# Mutating a minibinder against a Streptomyces DUF4265 protein

The target is the DUF4265 domain-containing protein from Streptomyces sp. CB03238.

Target sequence: MKETATVKIAFRLDPEIAEQTGVHVESVWGADTSAPDTYRLCSIPFLVTGVSLGDEVRAERSDDRLWFSRKVKDAGNSTVAIWTEDAELVETVRDELRRIGCESELWRQRMVSANVPAHVSIGDVWEVLNKYSEDRLTYWERSISAVHEEE

Starting binder sequence: MKSAREILKELGVDGDYKLLLKYIHKALRKVRSSYRGSLPAKASEPFKLGDDSVEVTAELEKESENSIKLSIEVSGKGNKVTSPVLMLLRILN

Structure prediction before any mutation:
């Protein structure tokens, strides 16, 4: 990522995710936009749902933190979460996704968060992931853009 | 979850497994978005795969006090295939 991010946007995580991970707040890098209180997300979210890299969000300052309020622009990218117990499969999957245009980040050695750009077919992503049995990896949508949902 | 290719083979339906996979994910997304804390919850996506009518049904149901089971059932040509989709509802929110 070569965008100049100047702020972190704090997201309160869903209670179930917080219980499972011990993480109650996730901060995502953001860049200022020309609109007041509106920021463009500059990193791939790991645990937060409903937003993806490039989306524009409103955030409001409270308790010296900049808290997400709502999404105001869908940039067309989607976010897919992937988990596997198989460390070797992690890099294989990340490489296959990269080959079709999806960058990803690794969290805690087992969770991959992949960005699906608007121009990449979400169906192609499902093909990569579905060929591995559920006993080798699990995947789900963290955020689906309008472009991918209508695909 | 069973692969879309395996599901088609078990149904005896010829067709584009990519289309089936698309509708599997549509059903899963639909049941998640419609869930309001009351179980069981179901959502279905019917579609055509060639000349065959196929339907994917996704279901959320309580398995234990702290876990929810997510599964799919795909029907076509008078056959049905059921596949679990792992117990990760706590992560799906």
């Amino acid at each position: 990522m070569k965008e100049t991010a100047t702020v972190k946007i704090a997201f309160r995580l869903d209670p179930e995710i917080a219980e499972q991970t011990g993480v109650h707040v996730e901060s995502v890098w953001g860049a200022d936009t020309s609109a007041p209180d509106t920021y463009r997300l500059c990193s791939i979210p790991f645990l937060v749902t409903g937003v993806s890299l490039g989306d524009e969000v409103r955030a409001e300052r409270s308790d010296d933190r900049l808290w997400f309020s709502r999404k105001v622009k869908d940039a067309g990218n989607s976010t897919v979460a992937i988990w596997t117990e198989d460390a070797e499969l992690v890099e294989t999957v990340r490489d296959e996704l990269r080959r079709i245009g999806c960058e990803s980040e690794l969290w805690r050695q087992r969770m991959v968060s992949a960005n699906v750009p608007a121009h990449v077919s979400i169906g192609d992503v499902w093909e990569v992931l579905n060929k591995y049995s559920e006993d080798r990896l699990t995947y789900w949508e963290r955020s689906i853009s309008a472009v991918h949902e209508e695909e | 979850m069973k692969s879309a290719r395996e599901i088609l083979k078990e149904l005896g339906v010829d067709g584009d497994y990519k289309l089936l996979l698309k509708y599997i994910h549509k059903a899963l997304r639909k049941v998640r978005s419609s869930y309001r804390g009351s179980l069981p919850a179901k959502a279905s996506e019917p579609f055509k795969l060639g000349d065959d009518s196929v339907e994917v049904t996704a279901e959320l149901e309580k398995e234990s006090e702290n876990s929810i089971k997510l599964s799919i059932e795909v029907s076509g040509k008078g056959n049905k295939v059921t596949s679990p989709v792992l117990m990760l509802l706590r992560i799906l929110n």

Every structure and binding outcome described here is a computed prediction, and none has been checked by experiment.

## S to A at position 3 and L to S at position 21

The starting binder is the first parent. Its loop residue S3 rests against target N130, while L21, in helix 2, packs against target W126, E127 and N130. Mutating both is predicted to be severely damaging, and the parent is kept.

The mutant cannot be placed reliably on the target. Serine is probably too small and polar to replace leucine against a tryptophan, although the effects of the two mutations cannot be separated.

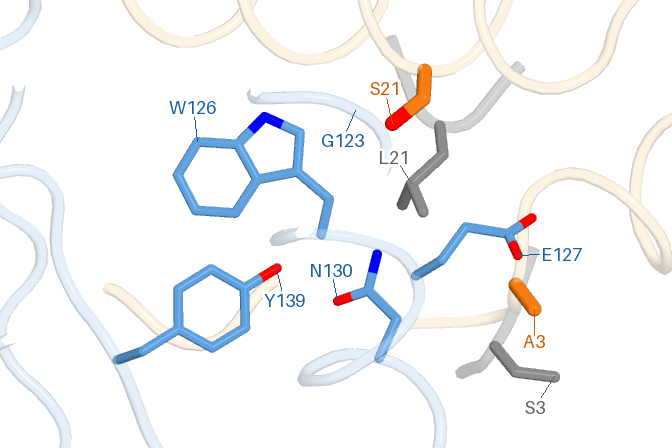
L to S at position 21 and S to A at position 3, with old side chains in gray, new ones in orange and target residues, including W126, E127 and N130, in blue. These views use one predicted model apiece and draw its polar contacts as dashes; the text goes by what most predictions agree on, which may be fewer bonds.

## H to I at position 25

Binder H25, one turn along helix 2 from L21, lies against target W126 and Y139 and hydrogen bonds to Y139. Isoleucine here is predicted to be highly damaging, so H25 stays.

No trustworthy binding arrangement emerges. Isoleucine is branched and has no polar group, so it may fit poorly where a flat, hydrogen-bonding ring meets the target's aromatic side chains.

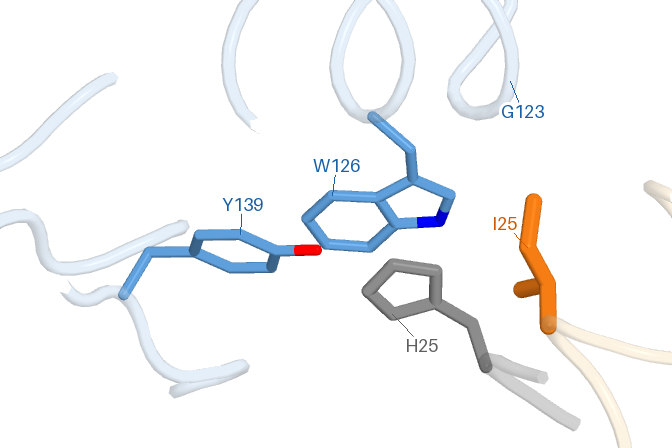
H to I at position 25, with target G123, W126 and Y139.

## H to D at position 25

This mutant replaces the same histidine, the partner of target W126 and Y139, with aspartate. The change is predicted to be very damaging and is discarded.

The binder's placement is again uncertain. A short carboxylate offers little surface to aromatic rings and is costly to remove from water, and nearby target E141 may also repel it.

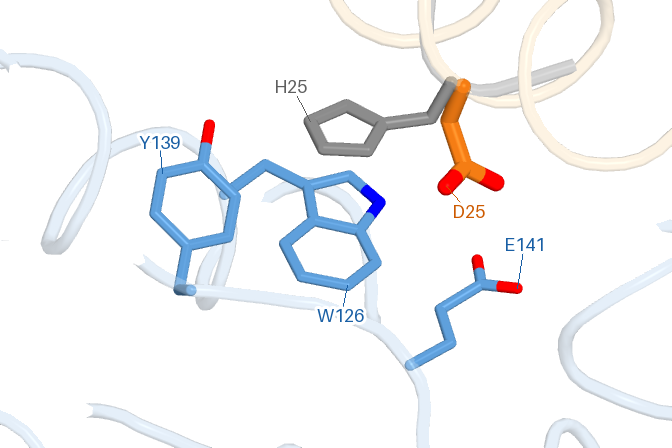
H to D at position 25, overlaid on the parent's pose, with target W126, Y139 and E141.

## H to M at position 25

Methionine now takes the place of binder H25 beside target W126 and Y139. It is predicted to be damaging, though less so than isoleucine or aspartate, and the parent stands.

M25 still packs against both aromatic residues but lacks the hydrogen bond. Elsewhere, binder N93 meets target I17, and binder L86 leaves target T138. A long, flexible side chain seems able to supply some of the packing without matching histidine's combination of shape and polarity.

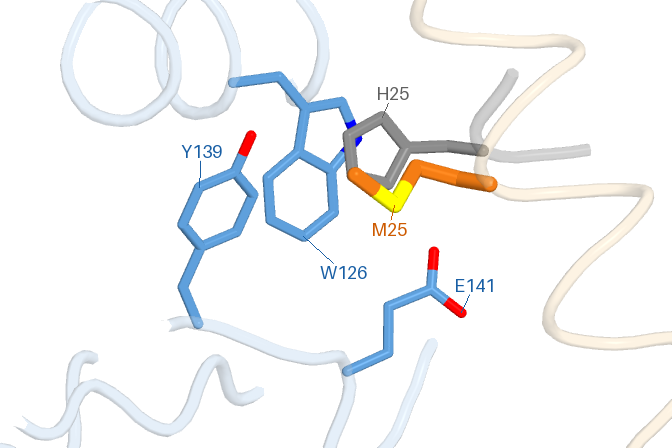
H to M at position 25, with target W126, Y139 and E141.

## R to L at position 90

R90, in the binder's C-terminal loop, leans on target Q20. Changing it to leucine is predicted to be damaging, so arginine is retained.

L90 makes no consistent contact with the target. Leucine may lack the necessary reach, and it removes a positive charge that could suit this acidic protein.

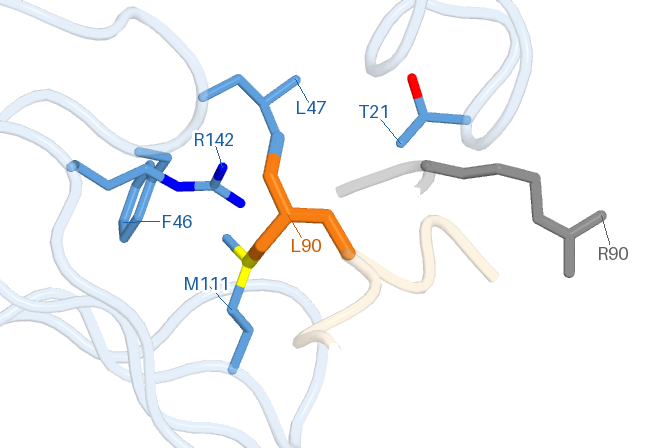
R to L at position 90, with the parent overlaid on the mutant's pose and target T21, F46, L47, M111 and R142 drawn.

## Y to T at position 17

Binder Y17, in helix 2, both packs against and hydrogen bonds to target E127. Threonine is predicted to be strongly advantageous, and this mutant becomes the parent.

T17 keeps a hydrogen bond to E127 without the packing. Its binder neighbor K18 trades a salt bridge with target E127 for one with D124, and also gains a hydrogen bond to target S121 and packing against G123. Binder L86 loses contact with target T138. A plausible reading is that the smaller side chain preserves the useful hydroxyl while letting K18 settle into a better position.

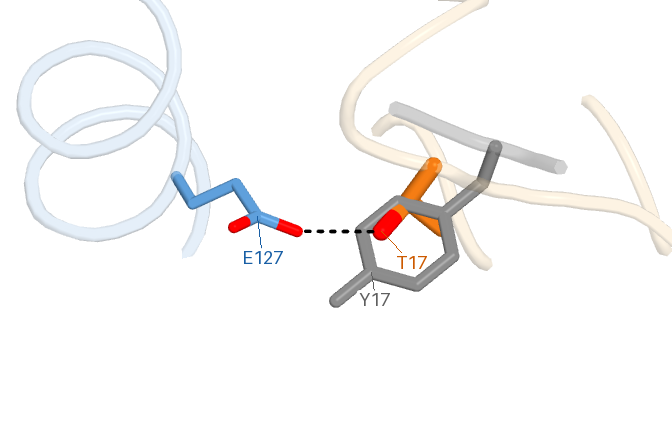
Y to T at position 17, with target E127.

## N to L at position 93

N93 ends the binder chain and has no persistent target contact. Leucine at this loop position is predicted to be damaging and is not carried forward.

L93 only grazes target W140. At the binder's other end, M1 loses its hydrogen bonds to target S133, and its backbone-to-backbone bond with E134 gives way to a different hydrogen bond with that residue. The marginal hydrophobic contact may not make up for this rearrangement.

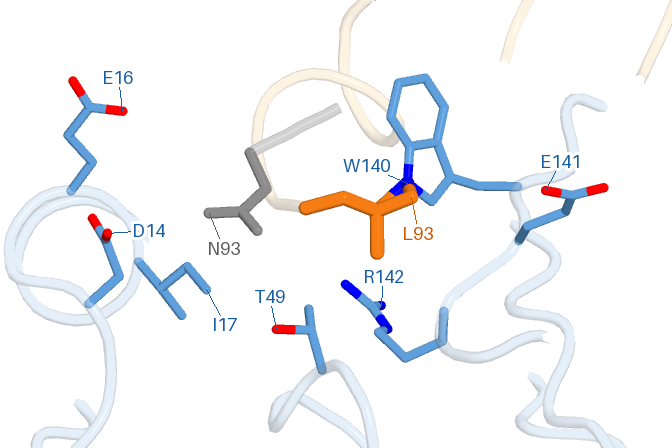
N to L at position 93, with target residues including E16, I17 and W140.

## K to I at position 18 and L to F at position 21

In helix 2 of the parent, K18 forms a salt bridge with target D124, hydrogen bonds to S121 and lies against G123 and E127. Binder L21 covers target W126, E127 and N130. The double mutation is predicted to be severely damaging, and the parent is unchanged.

The mutant has no dependable bound position. Isoleucine cannot make lysine's polar contacts, and phenylalanine may be too bulky for the leucine site. Either or both could be responsible.

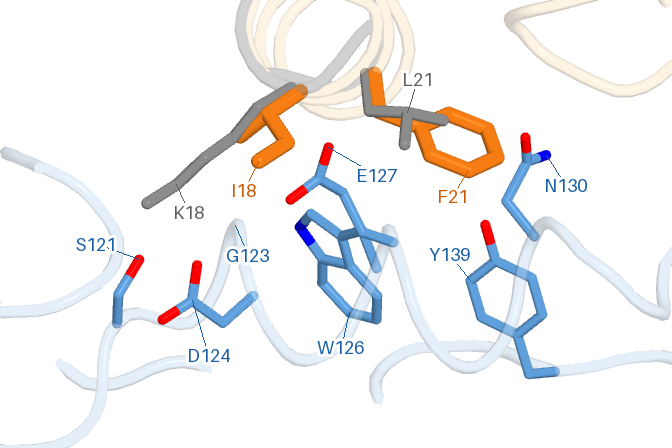
K to I at position 18 and L to F at position 21, overlaid on the parent's pose, with target residues including S121, D124, W126 and N130.

## M to I at position 87 and L to K at position 92

Binder M87, in strand 4, just brushes target T138, and L92 in the following loop has no stable partner on the target. Together the mutations are predicted to be advantageous, and both pass into the new parent.

Neither new side chain contacts the target consistently. Instead the binder shifts, bringing its L89 against target E19 and Q20 and its I91 against target P15. The benefit therefore appears indirect and cannot be assigned to either mutation alone.

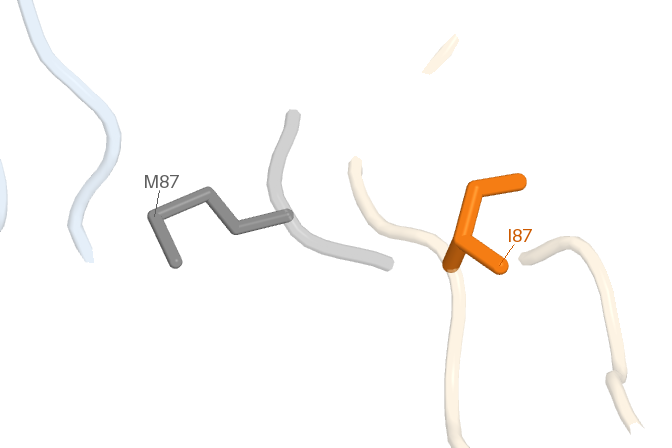
M to I at position 87, with the previous parent overlaid on the new pose and no target residue near enough to draw.

## H to S at position 25

In the updated parent, H25 still sits against target W126 and Y139 and hydrogen bonds to the latter. Serine is predicted to be highly damaging and is rejected.

No convincing complex is modelled. Serine can form hydrogen bonds, but it is probably too short to fill the space beside the aromatic rings, which suggests that polarity alone is insufficient here.

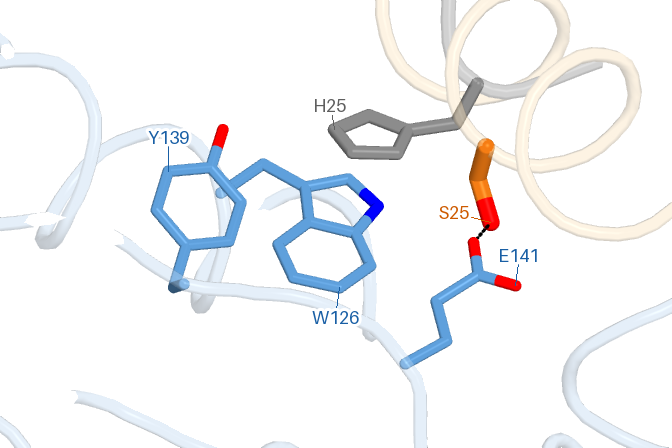
H to S at position 25, with target W126, Y139 and E141.

## L to V at position 21 and L to D at position 89

Binder L21 packs against target W126, E127 and N130, while L89, in strand 4, contacts target E19 and Q20. This pair of mutations is predicted to be very damaging, so both leucines remain.

The mutant's contacts are too uncertain to interpret. Valine is shorter than leucine and less suited to a helix, and aspartate would put a negative charge near target E19. Both are plausible causes.

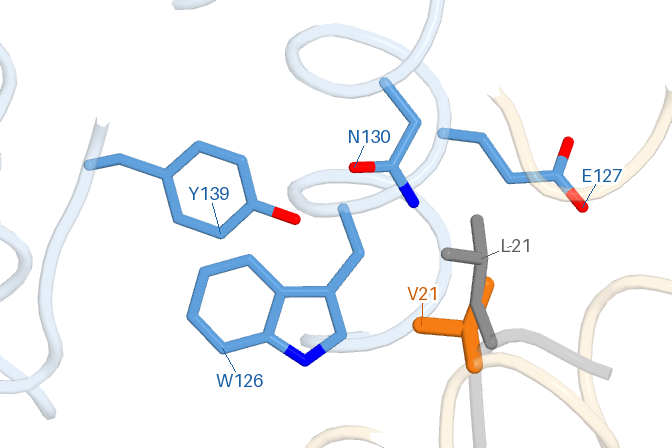
L to V at position 21, with target W126, E127, N130 and Y139.

## S to K at position 3 and L to F at position 89

The binder's loop residue S3 now only skims target N130, and its L89 rests on target E19 and Q20. The mutations are predicted to be tolerated, with essentially no change, and the parent is kept.

Binder K3 packs against target K131, F89 makes only glancing contact with target E19 and Q20, and binder H25 loses its hydrogen bond to target Y139. Gains and losses may cancel. The result also suggests that this hydrogen bond is not the whole of histidine's value.

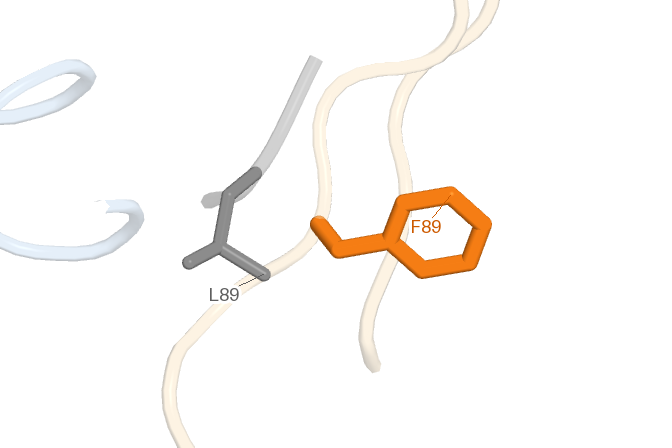
L to F at position 89, with the parent overlaid on the mutant's pose and no target residue near enough to draw.

## K to Y at position 18

This mutant alters only binder K18, which engages target S121, G123, D124 and E127. Tyrosine is predicted to be severely damaging, and lysine stays.

The binder can no longer be positioned with confidence. Because the mutation stands alone, it points directly to position 18. A rigid, neutral ring probably cannot stand in for a flexible chain whose charged tip reaches target D124.

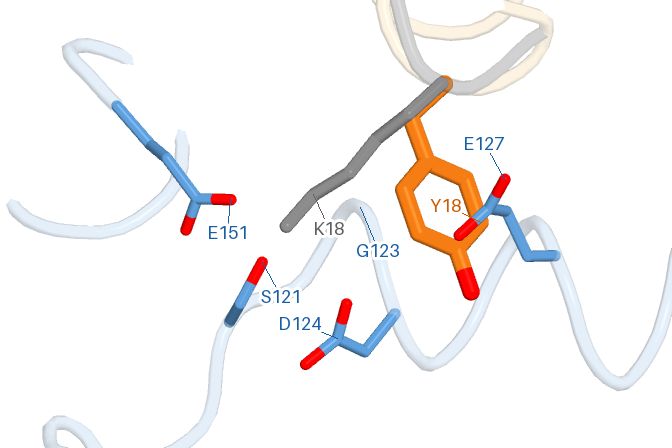
K to Y at position 18, overlaid on the parent's pose, with target residues including S121, G123, D124 and E127.

## H to D at position 25 in the current parent

Aspartate again replaces binder H25 against target W126 and Y139, this time in a binder carrying T17, I87 and K92. It is predicted to be highly damaging here too and is dropped.

As before, no reliable complex results. The changes elsewhere apparently do not compensate for a short, charged side chain at this aromatic patch.

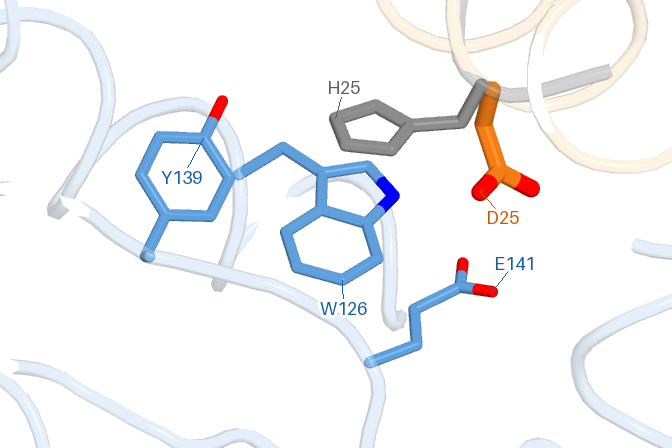
H to D at position 25, overlaid on the current parent's pose, with target W126, Y139 and E141.

## K to S at position 18 and I to T at position 91

Binder K18 bonds to target S121 and D124 and packs against G123 and E127, while the binder's loop residue I91 lies on target P15 and E16. Replacing both is predicted to be very damaging, and the parent is retained.

S18 hydrogen bonds to target E127 but loses the contacts with S121, G123 and D124, and T91 scarcely reaches target E19. Binder M1 also loses its backbone-to-backbone bond with target S133, and binder L89 parts from E19. The missing salt bridge fits the other results at position 18, though reduced packing at position 91 may contribute.

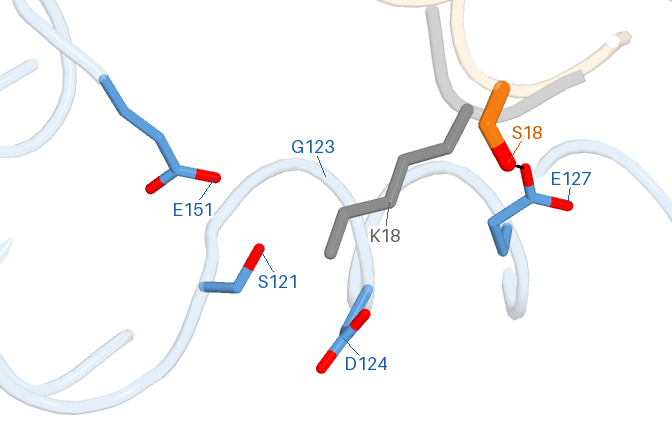
K to S at position 18, with target residues including S121, G123, D124 and E127.

## K to L at position 22

Binder K22, in helix 2, hydrogen bonds to the backbone of target E151. Leucine is predicted to be advantageous, and the mutant is adopted as the parent.

L22 gives up that bond and packs against target G123 and E151. Binder K18 gains a backbone hydrogen bond with target E127, and binder K26 now bonds to the backbone of target E149. Glycine leaves the target's helix surface open, so covering it with leucine may be worth more than lysine's hydrogen bond.

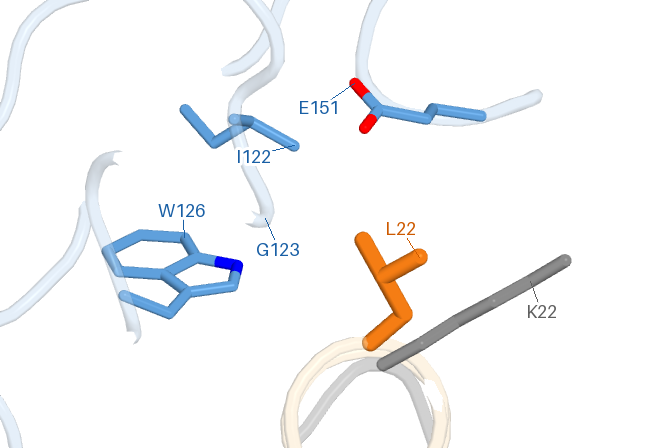
K to L at position 22, with target I122, G123, W126 and E151.

## The resulting binder

The best design carries Y to T at position 17, K to L at position 22, M to I at position 87 and L to K at position 92. Together these are predicted to be strongly advantageous over the start, and the interface is modelled with confidence.

Final binder sequence: MKSAREILKELGVDGDTKLLLLYIHKALRKVRSSYRGSLPAKASEPFKLGDDSVEVTAELEKESENSIKLSIEVSGKGNKVTSPVLILLRIKN

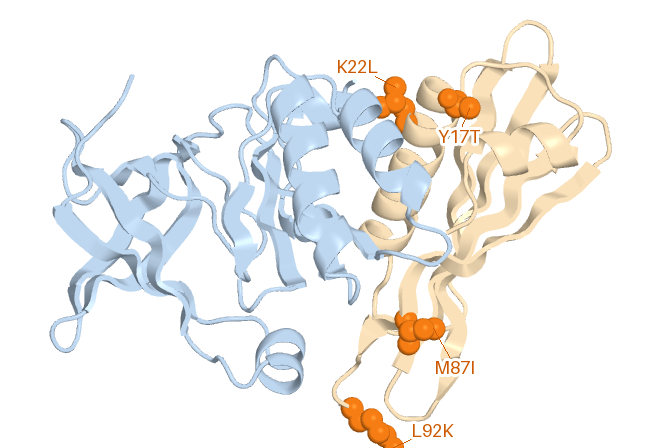
The whole final complex, with the target in pale blue, the binder in pale orange and the side chains that differ from the start as orange spheres.

## What this target wants from a binder

The predictions favor an interface carried by binder helix 2. They prefer a small hydroxyl side chain at position 17 for target E127, lysine at 18 for target S121 and D124, and leucine at 22 over target G123. Histidine at 25 suits target W126 and Y139 better than any replacement tried. Leucine at 21 also appears important against target W126, although it is never mutated alone. Binder R29 adds a salt bridge to target E141, whose value is untested.

The binder's ends support this core. Its N-terminal backbone hydrogen bonds to target N130, S133 and E134. Near the C terminus, hydrophobic L86 meets target T138 and W140, while L89 and I91 lie along the target helix running through P15 to Q20.

The predictions argue against removing the positive charge at binder position 18, resizing the leucine at 21, or placing short, branched or acidic side chains at 25. Added hydrophobicity is favored only selectively: leucine helps at position 22, where it finds a surface to pack against, but is disfavored at 90 and 93, where it finds little or none.